Student: The target is a thioredoxin family protein from Eubacterium, possibly one domain of it: MIKILDFYGSWCTPCKQLQPILAEVAREKSLEIVPVDVEKEPDTANQYGIRGIPALIFLQDGEMVSRLDGIHTKEEILDVLRDLGV

The starting nanobody is: QVQLVESGGGLVQPGGSLRLSCVASGFTSGVLADNWFRQAPGKEREFVAGVTARSSRPYYADSVKGRFTVSRDDAKNTVYLQMNSLKPEDTGVYYCKRNYRKRGSDLWGQGTQVTVSS

Computed backbone of the complex, before any changes:
């Protein structure tokens, strides 16, 4: 089951713009989106090598199987999901 | 028997290069992605780079972008990690992991040591 970690920061405007797009994708594909605040969970961000936000980590059963760094369109996110068989 | 075997590690000077290989001896159907992780002594294992199986889309930890290149050769059932401009902080045991669509089927290699030291 694919899950998406959404790495964000409190005042990151691109991160806020991405969240409704992620909500649409999650509903359409029946996925869980897990927001991760990089200031509150720095160890989690370090584990995935996150140094810039927004960043999306695609997990299958807790393991990374893809990622997107920076600004993303809905189409780009859907392309990654199609690549993962979703 | 399905297994992953890493090779290509060694001792190099800062600025040097190494190419790691991860050879799989199992089936390729249902593979989602192959990932490289590393673990330095006294530290947690951390993600380095990965590549999706279907379209071979690479993805990287920020600390290695521009220096490392991950790729796959499906005919040889092999995943490569080309490591350039190596730094002492790249030192560690490098592991490959193969993630399958089927839950609980993921495989780990045994690791290969990379040491970057002057």
């Amino acid at each position: 089951m694919i899950k998406i970690l959404d790495f964000y920061g409190s005042w990151c405007t691109p991160c806020k713009q991405l969240q409704p797009i992620l909500a649409e994708v999650a509903r359409e594909k029946s996925l869980e989106i897990v927001p991760v605040d990089v200031e509150k969970e720095p160890d989690t961000a370090n584990q995935y090598g996150i140094r810039g936000i927004p960043a999306l980590i695609f997990l299958q059963d807790g393991e990374m199987v893809s990622r997107l760094d920076g600004i993303h369109t809905k189409e780009e996110i859907l392309d990654v999901l199609r690549d993962l068989g979703v | 028997q399905v297994q992953l075997v890493e090779s290509g590690g060694g001792l190099v000077q800062p600025g040097g290069s190494l190419r790691l290989s991860c050879v799989a001896s199992g089936f390729t159907s249902g593979v989602l992605a192959d990932n490289w992780f590393r673990q330095a002594p006294g530290k947690e294992r951390e993600f380095v780079a990965g590549v999706t199986a279907r379209s071979s889309r690479p993805y990287y930890a920020d600390s290695v972008k521009g220096r490392f290149t991950v790729s796959r050769d499906d005919a040889k059932n092999t995943v490569y990690l080309q490591m350039n401009s190596l730094k002492p902080e790249d030192t560690g045991v490098y592991y490959c992991k193969r993630n399958y669509r089927k839950r609980g089927s993921d495989l780990w290699g045994q690791g290969t040591q990379v040491t970057v030291s002057s």

Tutor: All structures and effects on binding here come from computation, not experiment.

Student: Numbering each chain sequentially, the first variant has Tyr59Leu in the binder's CDR2 and Asn99Trp in CDR3. Tyr59 lies along the target strand from Met64 to Arg67, hydrogen-bonding to the Val65 backbone, and Asn99 rests against Val65. What happens?

Tutor: It is expected to be a much weaker binder, with no reliable placement on the target. Leucine may cover the strand less well than a flat ring, or tryptophan may be too bulky. The starting sequence remains the working design.

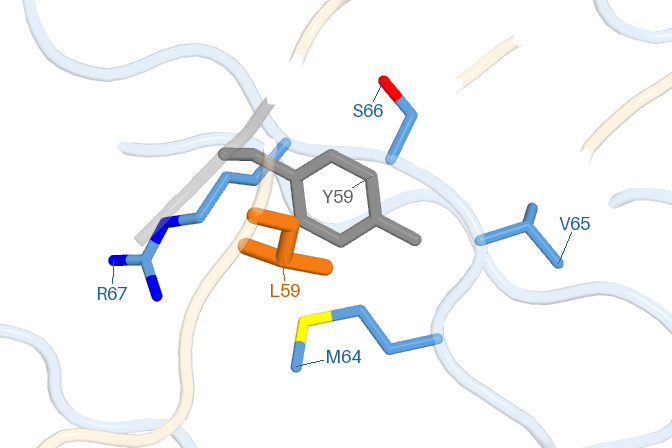
Tyr59Leu beside target Met64 to Arg67, with the old side chain gray, the new one orange and target residues blue. Dashes in these pictures mark polar contacts in a single prediction; the description keeps to bonds found in a majority of the models.

Student: What about Ala33Leu in CDR1 with Asp106Ser in CDR3? Ala33 sits against target Val65, while Asp106 only grazes target Glu63.

Tutor: That is a predicted loss, and the binding arrangement becomes uncertain. Leucine may not fit where a methyl group meets Val65, though the effects of the two substitutions cannot be separated.

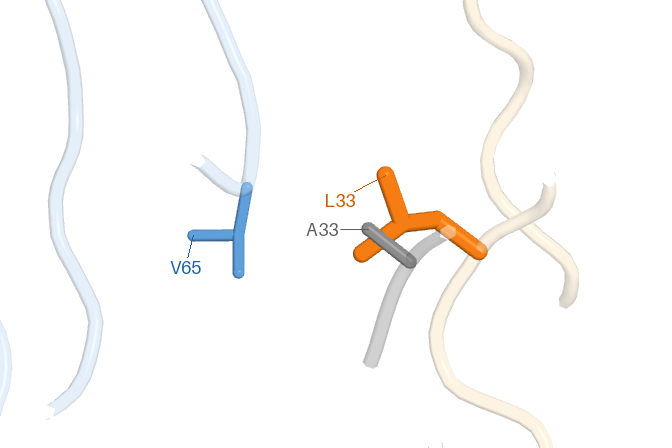
Ala33Leu with target Val65.

Student: Next come Arg57Tyr in CDR2 and Tyr100Thr in CDR3. Arg57 leans on Val80 in a target helix, and Tyr100 just brushes target Gln60.

Tutor: The pair is predicted to be very damaging, leaving no dependable model of the complex. A rigid ring may be a poor replacement for flexible arginine, or Tyr100 may help support its own loop.

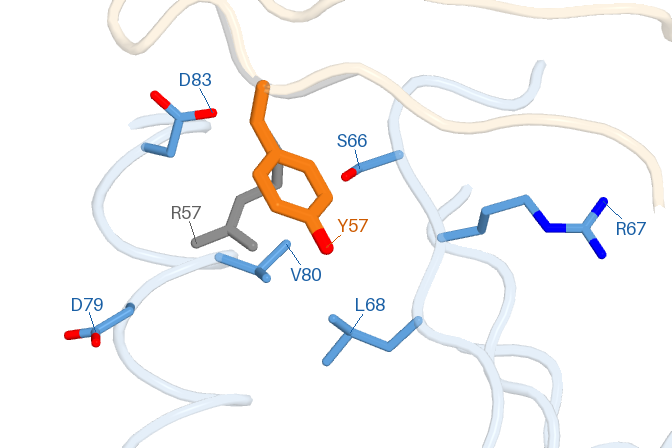
Arg57Tyr near target Ser66, Arg67, Val80 and Asp83.

Student: And Arg54Lys with Tyr59Phe, both in CDR2? Arg54 contacts target Asp83 and hydrogen-bonds to the Arg82 backbone, while Tyr59 has its ring on the strand and its bond to Val65.

Tutor: This variant comes out far ahead in the prediction and becomes the working design. Lys54 keeps the Asp83 contact without the Arg82 bond, and Phe59 still covers Met64 to Arg67 without bonding to Val65. Binder Arg57 gains hydrogen bonds to target Ser66 and the Arg67 backbone, and binder Asn99 trades its Val65 contact for a bond to the Met64 backbone. Removing the hydroxyl may let the binder settle better against the strand, but neither substitution is tested alone.

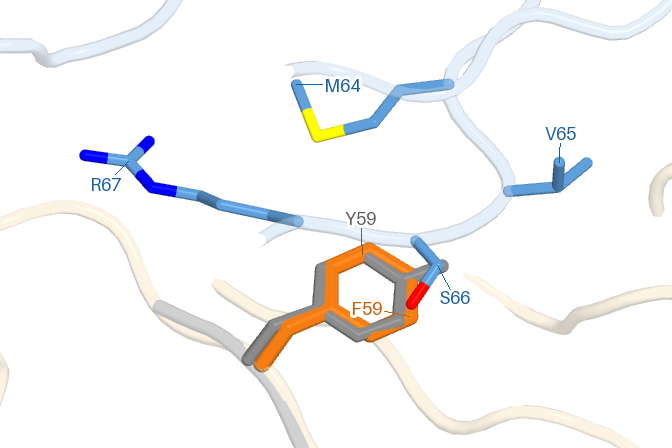
Tyr59Phe against target Met64, Val65, Ser66 and Arg67.

Student: Suppose Leu32Tyr in CDR1 accompanies Lys54Arg. Leu32 now nestles against target Gln60 and Val65, and Lys54 against Asp83.

Tutor: The result is a large predicted loss, with no clear binding position. Arginine has already been accommodated at 54, so I suspect the larger, more polar tyrosine at 32.

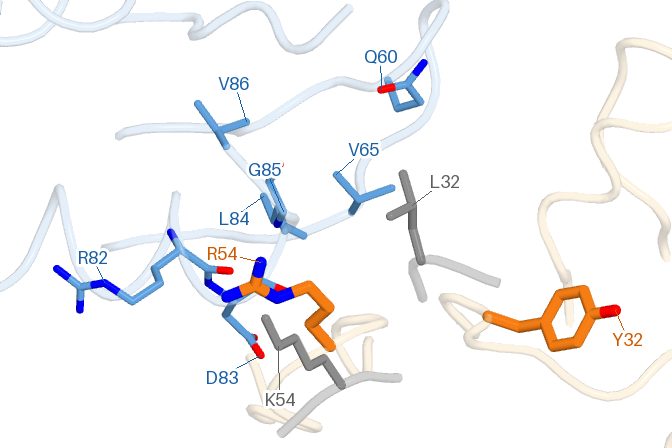
Leu32Tyr and Lys54Arg near target Gln60, Val65, Arg82 and Asp83.

Student: How do Asn99Tyr and Arg101His fare in CDR3? Asn99 touches target Glu63 and bonds to the Met64 backbone. Arg101 bonds through its own backbone to target Gln60, and also to the Leu84 backbone.

Tutor: They are predicted to destabilize the complex greatly. The binder shifts to a different position, where Tyr99 hydrogen-bonds to target Asp83 and His101 bonds to and rests on Arg67. These contacts apparently cannot make up for the original arrangement.

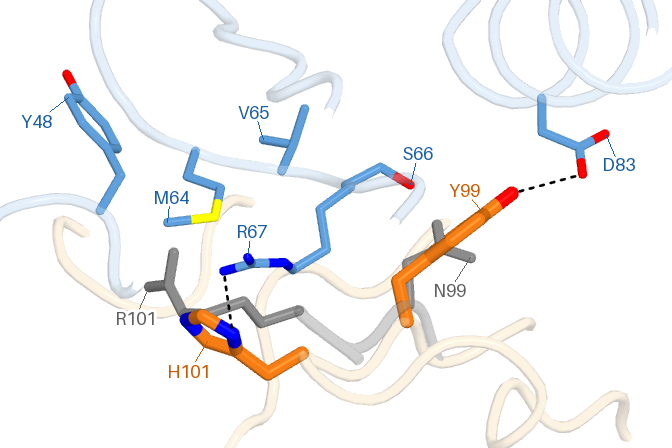
Arg101His and Asn99Tyr with target Tyr48, Met64, Arg67 and Asp83.

Student: What does Leu32Phe do by itself, where leucine meets target Gln60 and Val65?

Tutor: It comes out far behind in the prediction, and the nanobody cannot be placed with confidence. Phenylalanine is hydrophobic too, so size or shape is the likely problem, which would also fit the tyrosine result.

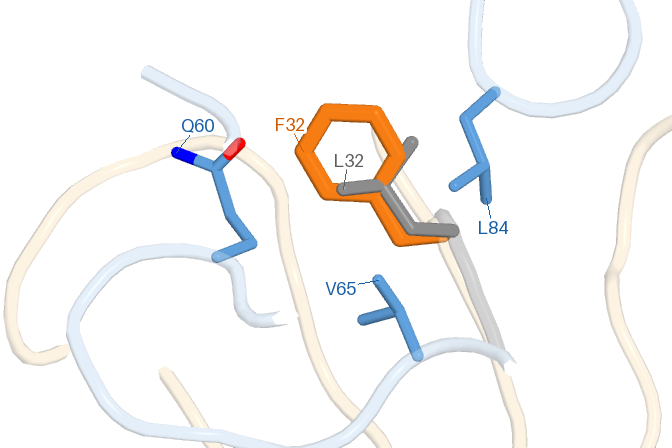
Leu32Phe among target Gln60, Val65 and Leu84.

Student: Now take Ser55Asn and Phe59Tyr in CDR2. Ser55 hydrogen-bonds to target Asp83 through both backbone and side chain, and Phe59 covers the strand.

Tutor: This is expected to be a far weaker binder, with no settled orientation. Asparagine may be too long to reproduce serine's close bonding to the carboxylate, and the restored hydroxyl at 59 may also cost something.

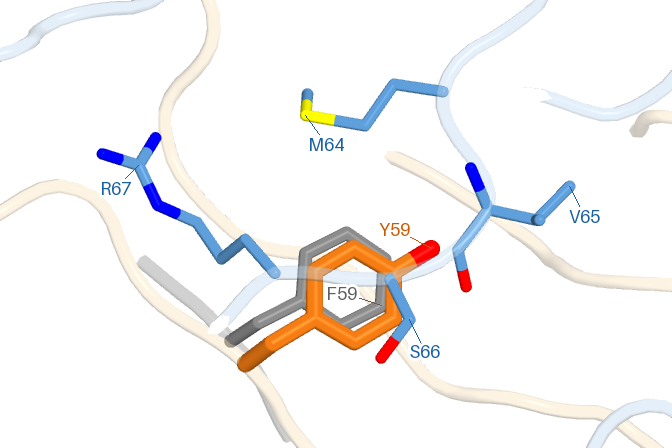
Phe59Tyr alongside target Met64 to Arg67.

Student: And if Ser55Asn is paired with Arg101Asn? Those positions hold target Asp83 on one hand, and Gln60 and the Leu84 backbone on the other.

Tutor: That combination is predicted to be highly damaging, and its placement is unreliable. Asparagine at 101 is probably too short to reach Leu84, but the change at 55 could contribute as well.

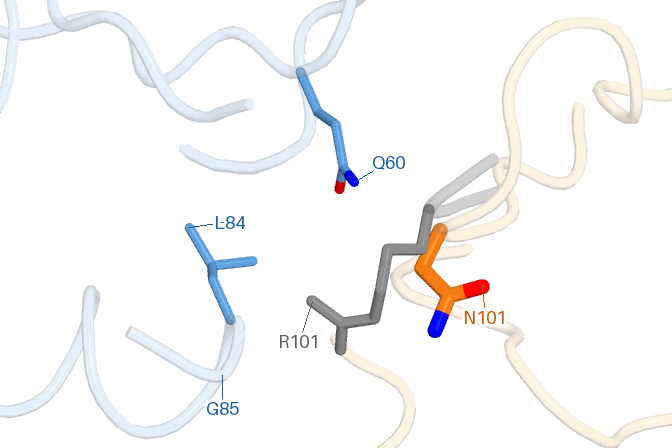
Arg101Asn near target Gln60, Leu84 and Gly85.

Student: What of Arg101Tyr alone, at that link between target Gln60 and Leu84?

Tutor: It brings a large predicted loss, with no trustworthy bound structure. Leu84 lies at the end of a helix, where exposed carbonyls suit a positively charged hydrogen-bond donor. Tyrosine is long, but probably cannot imitate arginine there.

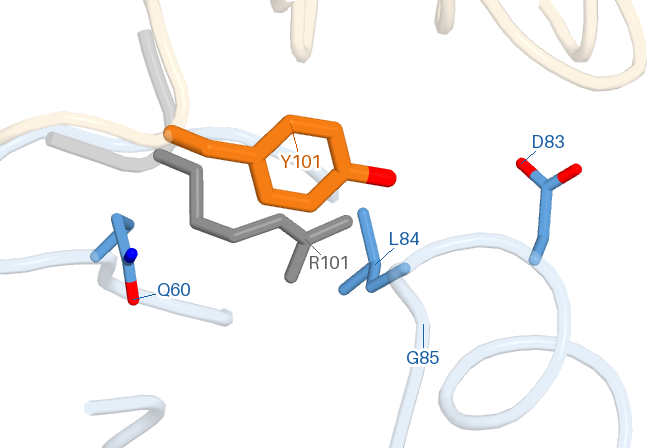
Arg101Tyr near target Gln60, Asp83, Leu84 and Gly85.

Student: Another variant combines Leu32Tyr with Ser55Gly, replacing the leucine against target Gln60 and Val65 and the serine bonded to Asp83.

Tutor: It falls far behind in the prediction. The binder sits differently, and neither new residue keeps a consistent contact with the target. Glycine has no hydroxyl to offer Asp83, and a ring at 32 is already suspect, so both may contribute.

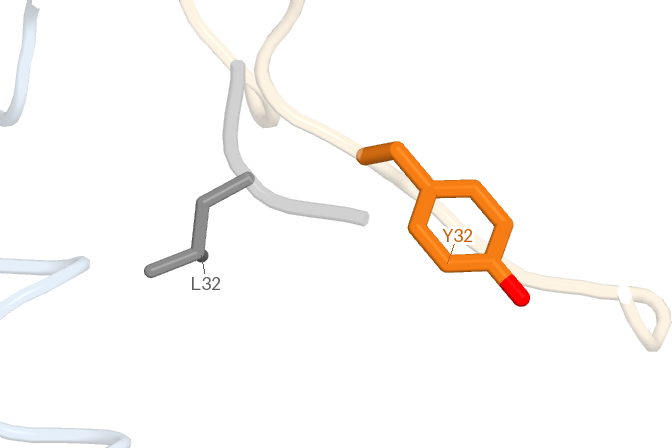
Leu32Tyr, with no target residue near enough to show.

Student: How about Ala33Leu with Phe59Trp? Both old residues touch target Val65, and Phe59 also spans Met64, Ser66 and Arg67.

Tutor: They are predicted to destabilize the complex severely, and no convincing arrangement emerges. Enlarging two side chains that face the same strand may push the binder away from it.

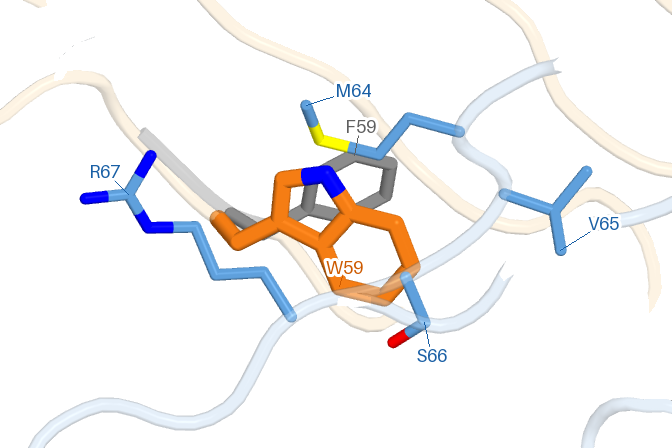
Phe59Trp over target Met64 to Arg67.

Student: What follows from Asn99Asp and Arg101Pro? Asn99 lies by target Glu63 and bonds to the Met64 backbone, while Arg101 bonds to Gln60 and Leu84.

Tutor: A much weaker binder is expected, with its position unresolved. Aspartate loses asparagine's hydrogen-bond donor and puts negative charge beside Glu63. Proline has neither a backbone NH nor arginine's reach. Either could explain the result.

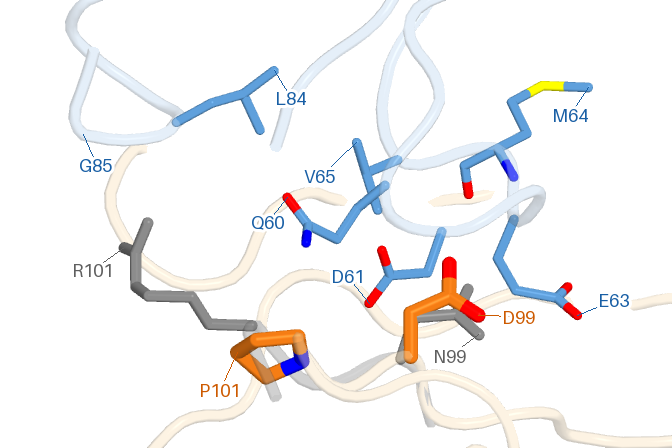
Arg101Pro and Asn99Asp near target Gln60, Glu63, Met64 and Leu84.

Student: And Arg57His on its own? Arg57 now hydrogen-bonds to target Ser66 and the Arg67 backbone.

Tutor: It is predicted to be very damaging, and the modelled complex becomes doubtful. Histidine is shorter and mostly uncharged, so it probably cannot maintain those bonds. The same need for reach and flexibility could apply to tyrosine here.

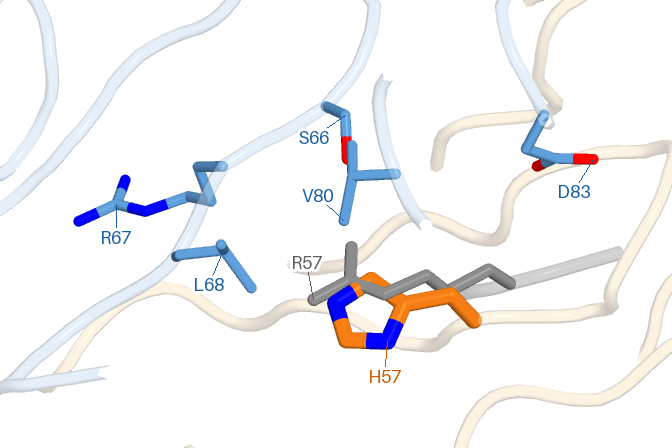
Arg57His near target Ser66, Arg67 and Asp83.

Student: What about Gly104Pro in CDR3, where glycine makes no lasting contact with the target?

Tutor: It is predicted to be advantageous and joins the working design. Pro104 also stays clear of the target, so contacts do not explain the gain. Proline restricts the backbone and may help hold the loop in shape.

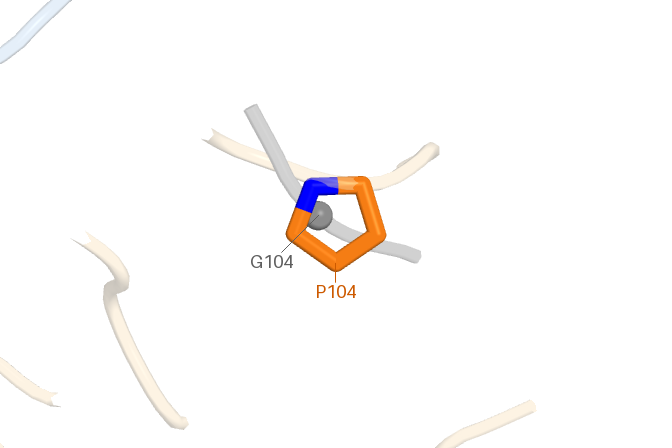
Gly104Pro, with no target residue within drawing range.

Student: Then consider Lys54Arg with Asp106Ser. Lys54 rests on target Asp83, and Asp106 sits near the like charge of target Glu63.

Tutor: This is a predicted gain, and both substitutions enter the working design. Arg54 keeps the Asp83 contact and recovers its bond to the Arg82 backbone. Ser106 makes no regular target contact, but the neighboring like charge is gone. Binder Leu32 gains contact with target Leu84, while binder Lys97 loses its salt bridge to Glu63. The restored bond or reduced repulsion could account for the gain. Both substitutions appeared earlier in losing pairs, which points to their partners there, Leu32Tyr and Ala33Leu.

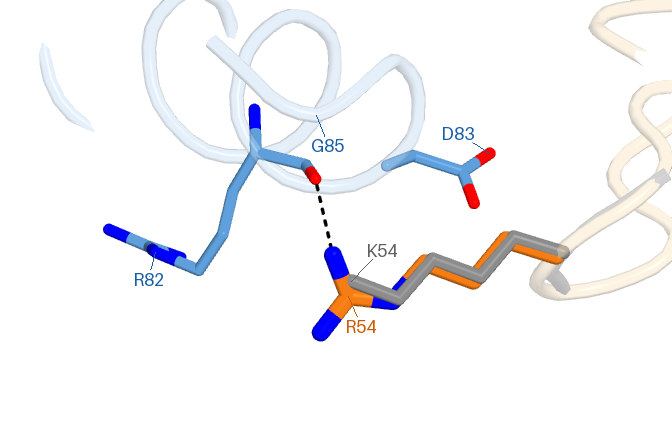
Lys54Arg beside target Arg82, Asp83 and Gly85.

Student: How do Leu32Pro and Asn35Arg do in CDR1? Leu32 touches target Gln60, Val65 and Leu84, and Asn35 hydrogen-bonds to the Met64 backbone.

Tutor: They come out far behind in the prediction, without a credible binding position. Proline may distort the loop and give up leucine's packing, while arginine may be too long for asparagine's place against the strand.

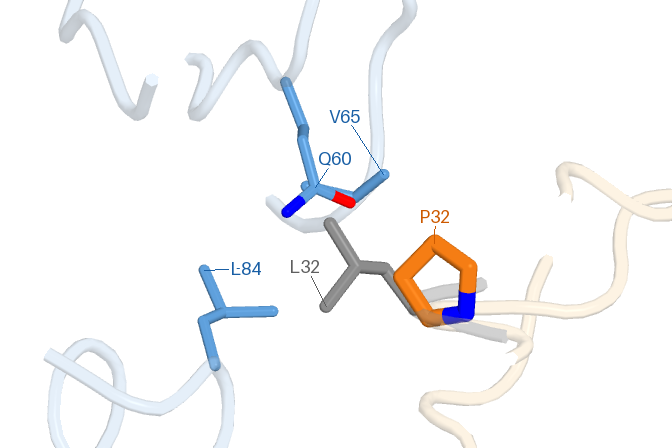
Leu32Pro near target Gln60, Val65 and Leu84.

Student: Which design is best overall?

Tutor: The working design, with Tyr59Phe, Gly104Pro and Asp106Ser, and arginine back at 54. Its interface is confidently modelled, and it is expected to be a much stronger binder than the start: QVQLVESGGGLVQPGGSLRLSCVASGFTSGVLADNWFRQAPGKEREFVAGVTARSSRPFYADSVKGRFTVSRDDAKNTVYLQMNSLKPEDTGVYYCKRNYRKRPSSLWGQGTQVTVSS

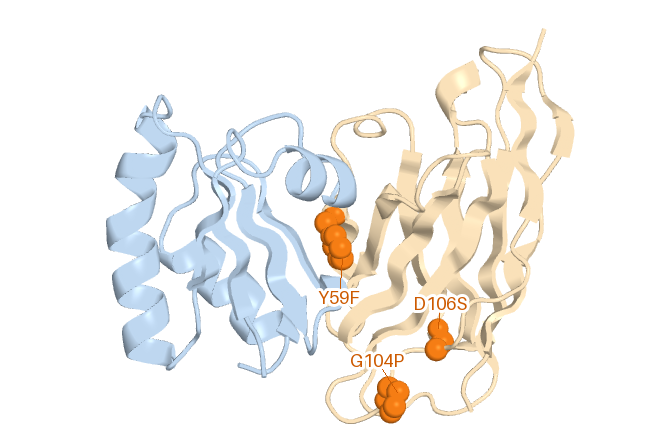
The whole final complex, with the target pale blue, the binder pale orange and side chains that differ from the start as orange spheres.

Student: So what does this target want from a binder?

Tutor: The predictions favor a close fit along the target strand from Glu63 to Arg67. On the binder, that means phenylalanine at 59, small alanine at 33, leucine at 32, asparagines at 35 and 99 bonding to the Met64 backbone, and arginine at 57 reaching Ser66 and Arg67. At the target's helix end, they favor binder Thr52 and Ser55 bonding to Asp83, with Arg54 and Arg101 reaching the backbones of Arg82 and Leu84, although lysine also serves at 54.

The binder's framework contributes too, though it is never varied: Phe47 lies on target Tyr48 and Met64, while Asp62 and Lys65 form salt bridges with target Arg67 and Asp69, respectively. Away from direct contact, the predictions favor proline at 104 and possibly a neutral residue at 106.

The clearest things to avoid, each tested alone, are phenylalanine at 32, histidine at 57 and tyrosine at 101. Extra bulk at 33, 35, 59 or 99 and replacement of Ser55 also look unfavorable, but that evidence comes only from paired substitutions.